The binder covers a largely helical surface of a phage transcriptional regulator from Megasphaera, where leucine, valine, proline and aromatic side chains form a nonpolar strip bordered by charged residues. The target sequence, which may be one domain of the protein, is: MTSTEYLKLVYESEEKANMLLKEISQIQHDLLALNAIDYEKPRVSGGNGRNAMEDRIIGFLDKRDQMLREYLQTVNRPWEFKKLVECMDDERMQAIMKRHYLWHETWEKACEGICSDSWLRRKENGLRAQALEEFDKIFKKNKISSC

The starting design is a minibinder of 67 residues: QRELTKEEKKFPPRWQVRHAKEIFKLAEALAEAVSDDGSGPYGELTAFIKAFAEAFQKRVLDDYDDD

The two are predicted to dock like this:
């Protein structure tokens, strides 16, 4: 995974965490409904009926567990990002990275009180470009994995 | 040229504090759904999620409250 892909996951982490929480809640509700049906049905109605119901419940449990693991990873990702950004020597680079990726400020707003807008936007030696390049070096050194 | 305020340097973002609380609620709900002896793969997952929730909530709230 590239540092650019990782930063996108950091930026999207709030929205994804909200979505996963809703999906986990829905699976929990569905599991309760399936368990209620299982207790109400006769145990000997058709040989495949009980095995099919058990397979559905196991399927929902596996899906919930997968989503729970993804949810925990998603909510933890900003903390991982913060630790990487805090390896930067330049506090201005730390500030704009946190403001943009954690607080979702535009790059223009993130640089307020730190640097001029023209310096921020320069493709070479601009503050944004320098921060992203330094983050890439730190990211590769630490070998962050999505799994 | 302005430096970050103490509040702007403070971690975590407010949305993470909410999710730290939600993870703890999920861990408690899963613990209530586990069989009495807590055995099996789903009991182990519940214990893992509780440990994660406690560690994550401590990190999140300690960083937020240490000001």
């Amino acid at each position: 995974m590239t540092s650019t892909e990782y930063l996108k996951l950091v930026y999207e982490s709030e929205e994804k965490a909200n979505m996963l929480l809703k999906e986990i809640s829905q699976i929990q509700h569905d599991l309760l409904a399936l368990n209620a049906i299982d207790y109400e049905k006769p145990r000997v109605s058709g040989g495949n009926g009980r095995n099919a119901m058990e397979d559905r419940i196991i399927g929902f449990l596996d899906k919930r567990d997968q989503m729970l693991r993804e949810y925990l990873q998603t909510v933890n990702r900003p903390w991982e990002f913060k630790k990487l950004v805090e390896c930067m020597d330049d506090e201005r680079m730390q500030a704009i990275m946190k403001r943009h990726y954690l607080w979702h400020e535009t790059w223009e707003k993130a640089c307020e009180g730190i640097c001029s807008d023209s310096w921020l936007r320069r493709k070479e030696n601009g503050l944004r470009a320098q921060a992203l390049e330094e983050f890439d070096k730190i990211f590769k050194k630490n070998k962050i994995s999505s799994c | 040229q302005r430096e970050l305020t103490k509040e702007e340097k403070k971690f975590p973002p407010r949305w993470q504090v909410r999710h730290a609380k939600e993870i703890f609620k999920l861990a408690e709900a899963l613990a209530e759904a586990v069989s009495d002896d807590g055995s099996g793969p789903y009991g182990e997952l519940t214990a893992f999620i509780k440990a994660f929730a406690e560690a994550f909530q401590k990190r999140v709230l300690d960083d937020y409250d240490d000001d």

All structures and binding outcomes described here are computed predictions, not measurements. The binder's first helix, bearing Trp15, His19 and Ile23, runs along target Pro78, Val75, Tyr71 and Leu21. Its second helix lays Ile49, Phe52 and Phe56 against target Leu68, Leu72 and Val75, while its N-terminal loop reaches toward target Arg99 and Leu102. Every substitution is in the binder, and each mutant is compared with the parent sequence, meaning the best design up to that point.

Arg2→Gly leaves predicted binding essentially unchanged. In the N-terminal loop, the arginine rests against target Gly113 and shares a main-chain hydrogen bond with it. Glycine keeps no lasting contact, so this peripheral attachment appears dispensable.

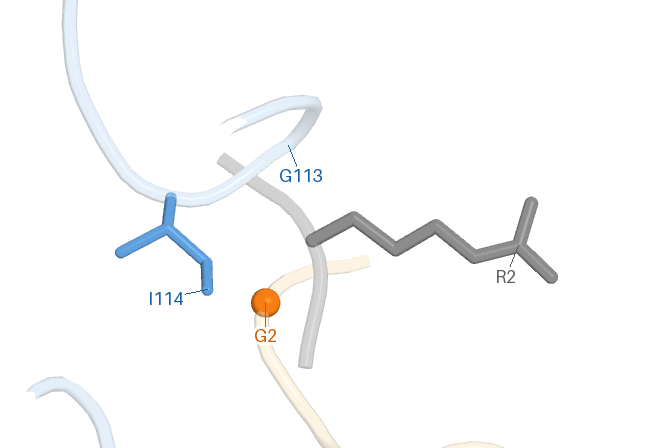
Arg2→Gly near target Gly113 and Ile114, with the old side chain in gray, the new one in orange and target residues in blue. Throughout, dashed lines are the polar contacts of just the one model drawn; the discussion ignores those that don't recur across predictions.

Gln16→Met comes out ahead in the prediction. The glutamine, in the first helix, touches target Pro78 and hydrogen-bonds to the backbone of Val75. Methionine gives up that bond but lies against both Pro78 and Trp79, while binder Phe56 also reaches Trp79 and binder Phe48 meets target Leu72. A flexible nonpolar chain probably suits these rings better than an amide does. Met16 enters the parent sequence.

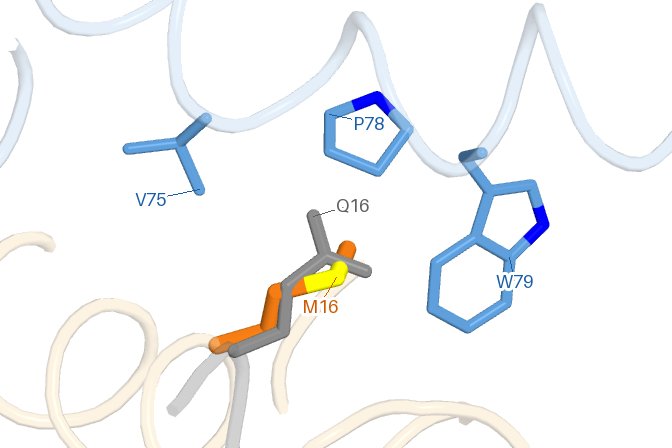
Gln16→Met beside target Val75, Pro78 and Trp79.

With Leu30→Thr and Phe52→Thr together, computed binding holds about level. Position 30, in the first helix, loses its contact with target Arg64, and position 52, in the second, keeps target Leu72 but loses Asn76. New contacts from binder Pro13 and Trp15 to target Leu102 may compensate, although the effects of the two substitutions cannot be separated.

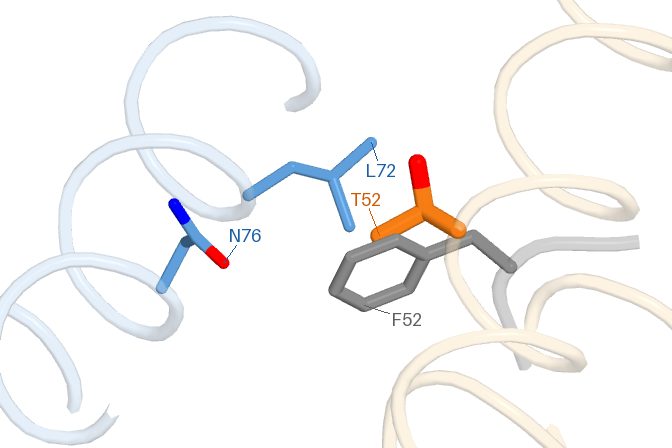
Phe52→Thr beside target Leu72 and Asn76.

Trp15→Arg makes predicted binding far weaker. The tryptophan, early in the first helix, sits against target Ser13, Glu14 and Pro78, whereas the mutant cannot be placed reliably on the target at all. The broad, rigid indole seems to be an anchor that a flexible, charged chain cannot replace.

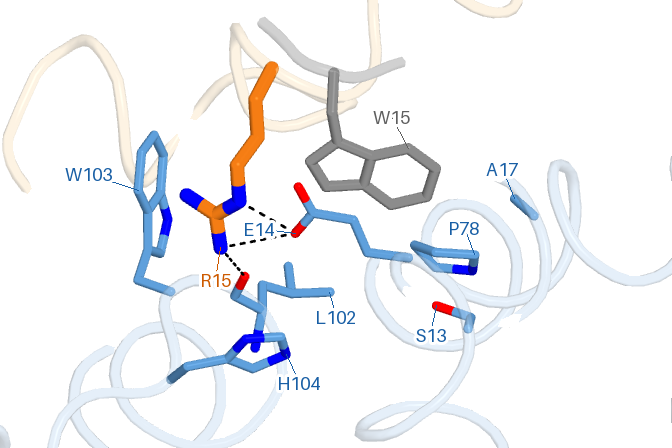
Trp15→Arg among target Ser13, Glu14, Pro78 and Leu102.

Phe11→Ser comes out even with the parent sequence. The loop phenylalanine contacts target Pro78, Trp79, Lys82 and Leu102, while serine only grazes Lys82 and Trp103. The binder repositions, with its Glu8 forming a salt bridge to target Arg99 and its Pro12 meeting Lys82, which may offset the missing ring.

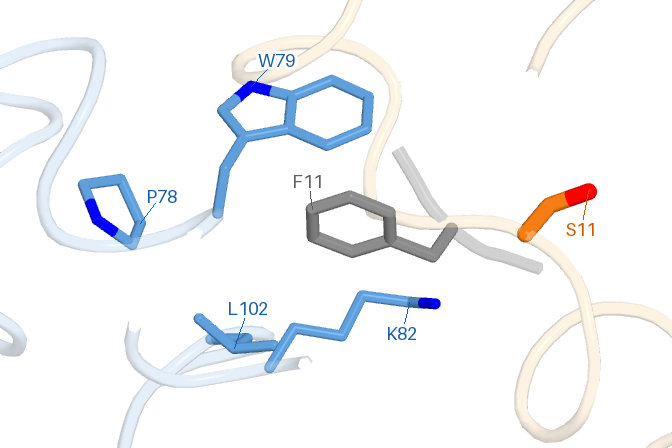
Phe11→Ser near target Pro78, Trp79, Lys82 and Leu102.

For Ile49→Arg, computed binding scarcely moves. The isoleucine of the second helix lies against target Leu68 and Leu72, but arginine finds no stable partner and the binder settles differently. Despite its nonpolar contacts, this position evidently tolerates a charge, perhaps because a long side chain can turn toward solvent.

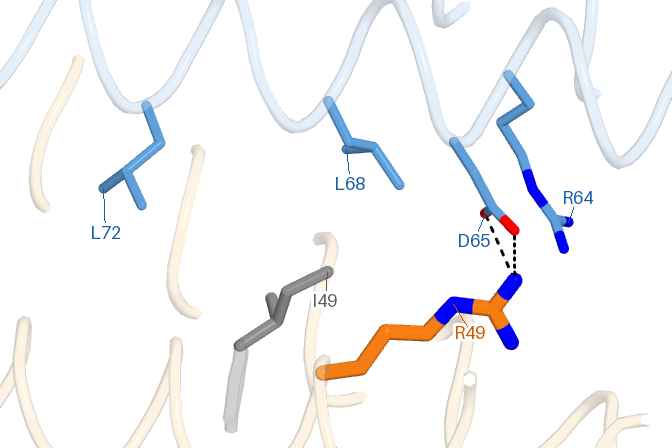
Ile49→Arg near target Arg64, Asp65, Leu68 and Leu72.

Glu22→Ala has no appreciable effect on predicted binding. Both residues touch target Leu21 from the first helix, suggesting that the part of the side chain nearest the backbone supplies the contact and that the carboxylate adds little.

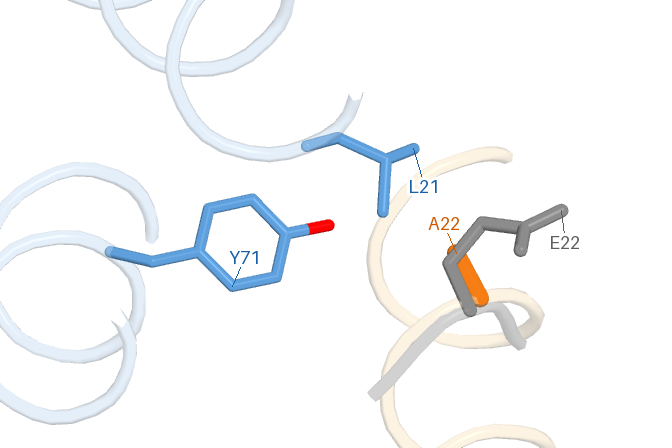
Glu22→Ala beside target Leu21 and Tyr71.

Ile49→Glu finishes level in the prediction. Glutamate trades the isoleucine's contacts for glancing ones with target Asp65, Leu68, Arg69 and Leu72, while binder Pro13 and Trp15 gain contact with target Leu102. With either charge tolerated, position 49 is unlikely to belong to the essential core.

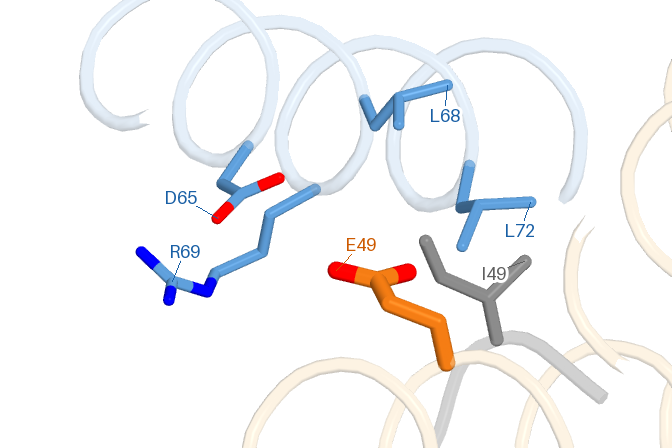
Ile49→Glu near target Asp65, Leu68, Arg69 and Leu72, with the old binder superimposed on the new pose.

Predicted binding stays much the same with Phe11→Asn. Like serine, asparagine abandons the ring's site and merely brushes target Lys82 and Trp103. The binder again moves, bringing its Pro12 to Lys82 and its Glu8 to Trp103, so neighbouring loop residues seem able to take over.

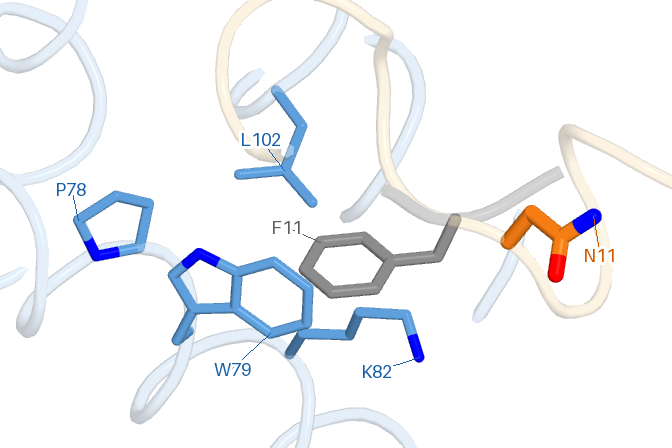
Phe11→Asn near target Pro78, Trp79, Lys82 and Leu102.

Phe11→Gln sends computed binding neither up nor down to any real degree. The longer amide makes the same faint contacts with target Lys82 and Trp103. In the altered arrangement, binder Leu4 meets target Ala95, and binder Arg2 touches target Glu112 but also approaches the like charge of Arg99. The loop apparently has several comparable ways to lie.

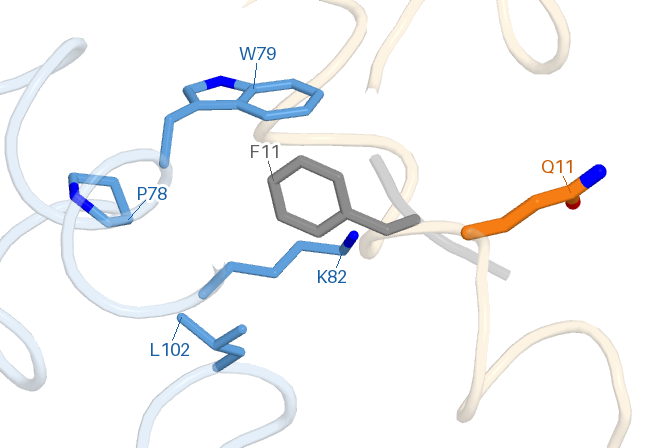
Phe11→Gln near target Pro78, Trp79, Lys82 and Leu102.

With Phe56→Tyr, predicted binding is stronger. The ring, in the second helix, keeps its contacts with target Val75 and Trp79, and the substitution adds a hydrogen bond to the backbone of Val75. The likely benefit is a hydroxyl that satisfies a polar group at no expense to the aromatic packing. Tyr56 is carried forward with Met16.

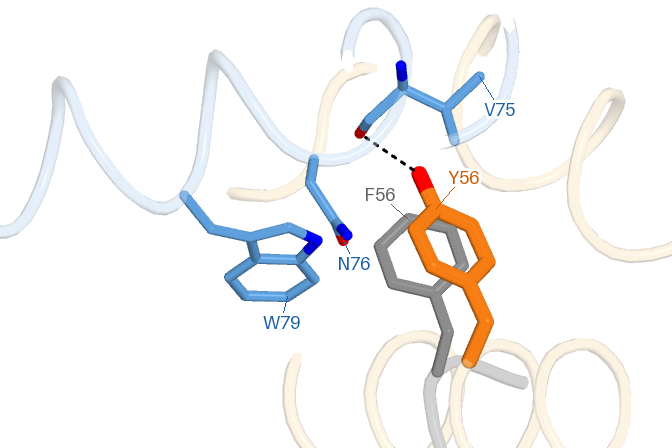
Phe56→Tyr beside target Val75, Asn76 and Trp79.

Glu3→Ile makes little difference to computed binding. The glutamate only skims target Glu91, and isoleucine has no persistent contact. Binder Gln1 and Leu4 also let go of target Glu91 and Ala95, respectively, another sign that the tip of the loop contributes little.

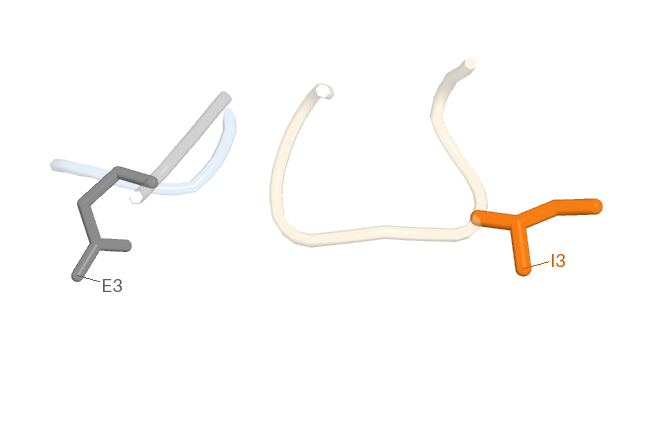
Glu3→Ile, with the old binder superimposed on the new pose and no target residue near enough to draw.

Ile23→Asn falls far behind in the prediction. From the first helix, isoleucine contacts target Tyr71 and Leu72. Asparagine retains only Tyr71, and binder Leu26 loses its own contact with that ring. The probable cost is an amide shielded from water in nonpolar surroundings, possibly compounded by asparagine's poor helix propensity.

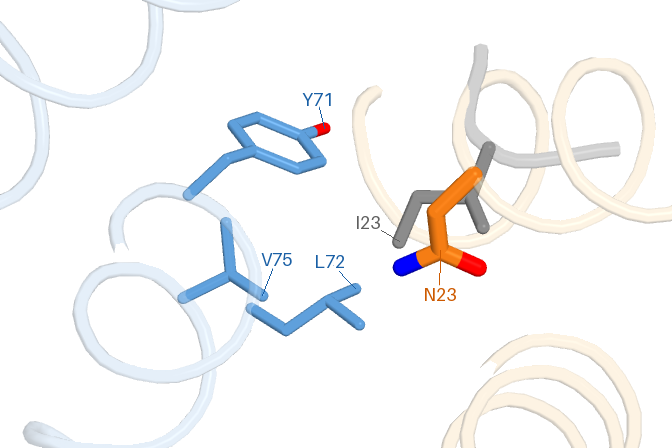
Ile23→Asn beside target Tyr71, Leu72 and Val75.

When Glu3→Leu is combined with Met16→Gln, computed binding goes down sharply. Leucine makes firmer contact with target Glu91 than the glutamate does. Glutamine restores its hydrogen bond to the backbone of target Val75 but loses Trp79, and binder Glu8 comes near the like charge of target Glu105. This mutant alone cannot apportion the loss.

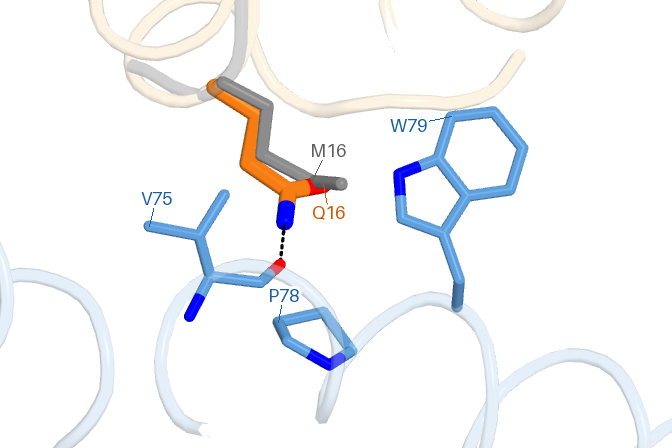
Met16→Gln in the double mutant, beside target Val75, Pro78 and Trp79.

Met16→Gln by itself gives far weaker predicted binding, so it is enough to account for the preceding result. Position 16 again exchanges contact with target Trp79 for the bond to Val75. Binder Tyr56 already bonds to that backbone in the parent sequence, which may make the glutamine's bond a particularly poor return for the lost nonpolar contact.

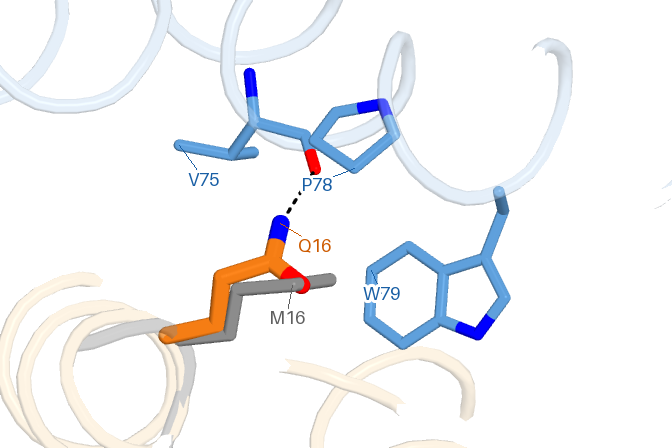
Met16→Gln alone, beside target Val75, Pro78 and Trp79.

Computed binding goes up with Tyr42→Ser. The tyrosine, in the second helix, leans on target Leu61, whereas serine makes only slight contact with Arg64. The contacts do not explain the gain, since several others disappear, including that of binder Ile23 with target Leu72. A small polar residue may simply fit this charged margin more easily. Ser42 joins the parent sequence.

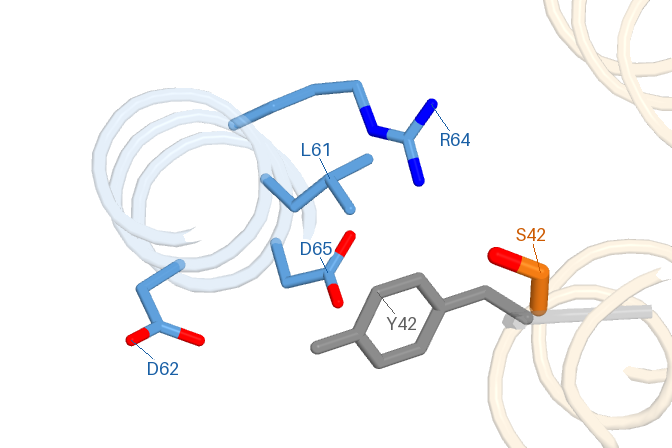
Tyr42→Ser near target Leu61, Asp62, Arg64 and Asp65.

The mutant carrying Ile49→Leu keeps pace with the parent sequence in the prediction. Leucine reaches target Leu68 as well as Leu72, the isoleucine's partner in this background. The extra nonpolar contact brings no evident benefit, in keeping with the position's tolerance of charged residues.

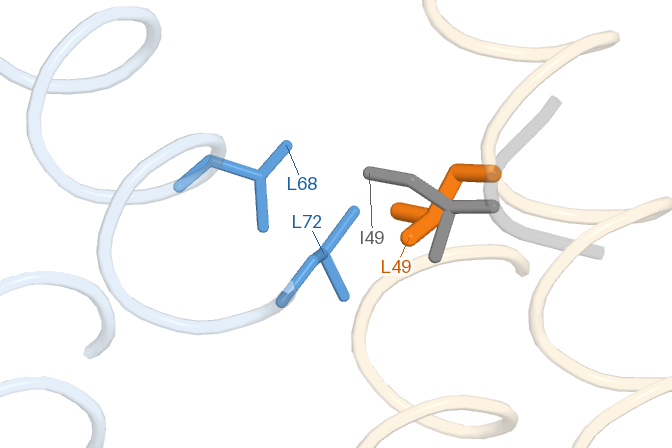
Ile49→Leu beside target Leu68 and Leu72.

Phe11→Leu comes out behind in the prediction. Although nonpolar, leucine does not inherit the ring's contacts and only just reaches target Lys82 and Trp103. The binder shifts, and its Lys9 swaps a salt bridge with target Glu105 for one with Glu91. The polar replacements lose the same ring without penalty in an earlier parent sequence, so the cost may lie in this rearrangement or in leaving a nonpolar chain poorly buried.

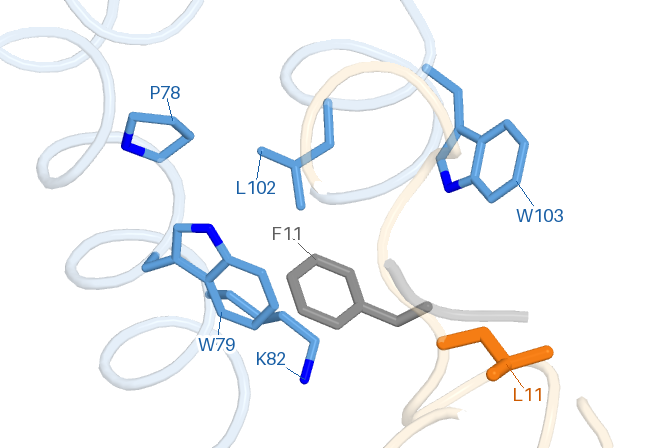
Phe11→Leu near target Pro78, Trp79, Lys82, Leu102 and Trp103.

Glu8→Ala together with Phe11→Gly yields stronger predicted binding. Neither residue at position 8 has a consistent partner, and glycine replaces the ring's contacts with a faint touch on target Trp103. Binder Pro13 now rests on target Leu102, binder Trp15 hydrogen-bonds to the backbone of that leucine, and binder Tyr56 hydrogen-bonds to target Trp79. A smaller, more flexible loop may let these residues settle, but neither substitution can be credited alone. Both are retained.

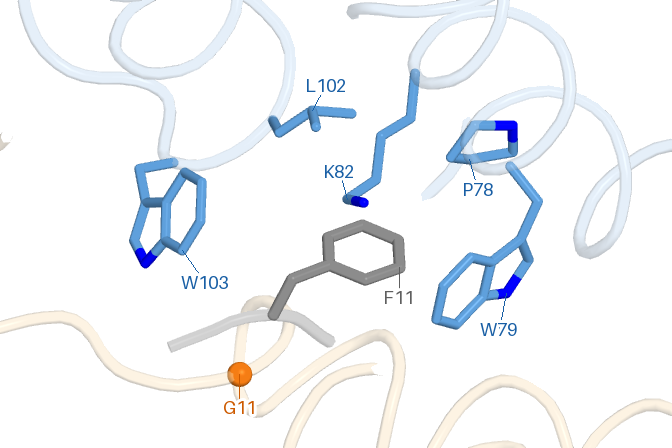
Phe11→Gly near target Pro78, Trp79, Lys82, Leu102 and Trp103.

This last mutant is the best overall and comes out far ahead of the starting design, with a confidently predicted interface. It carries Glu8→Ala, Phe11→Gly, Gln16→Met, Tyr42→Ser and Phe56→Tyr, and its sequence is: QRELTKEAKKGPPRWMVRHAKEIFKLAEALAEAVSDDGSGPSGELTAFIKAFAEAYQKRVLDDYDDD

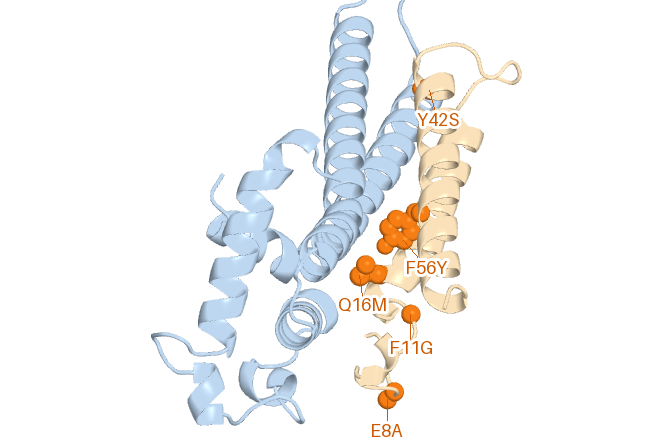
The whole final complex, with the target in pale blue, the binder in pale orange and side chains that differ from the start as orange spheres.

The predictions favor a binder that covers the target's nonpolar strip from Tyr71 to Trp79, with hydrogen bonds added where they cost no packing. On the binder, this means tryptophan at 15 against target Pro78, methionine at 16 across Pro78 and Trp79, a nonpolar residue such as isoleucine at 23 against Tyr71, and tyrosine at 56 on Val75 and Trp79. Binder His19, Arg59 and Asp63 supply polar links to target Asn18 and Tyr71, Asn76, and Lys82, respectively, although their importance is untested.

Toward the edges, the predictions favor serine over tyrosine at binder position 42, and glycine at 11 when paired with alanine at 8. Positions 2, 3, 22 and 49 accept quite different side chains. The substitutions to avoid are leucine at 11 and, above all, arginine at 15, glutamine at 16 and asparagine at 23, which put charge or an amide where this target is predicted to prefer a nonpolar surface.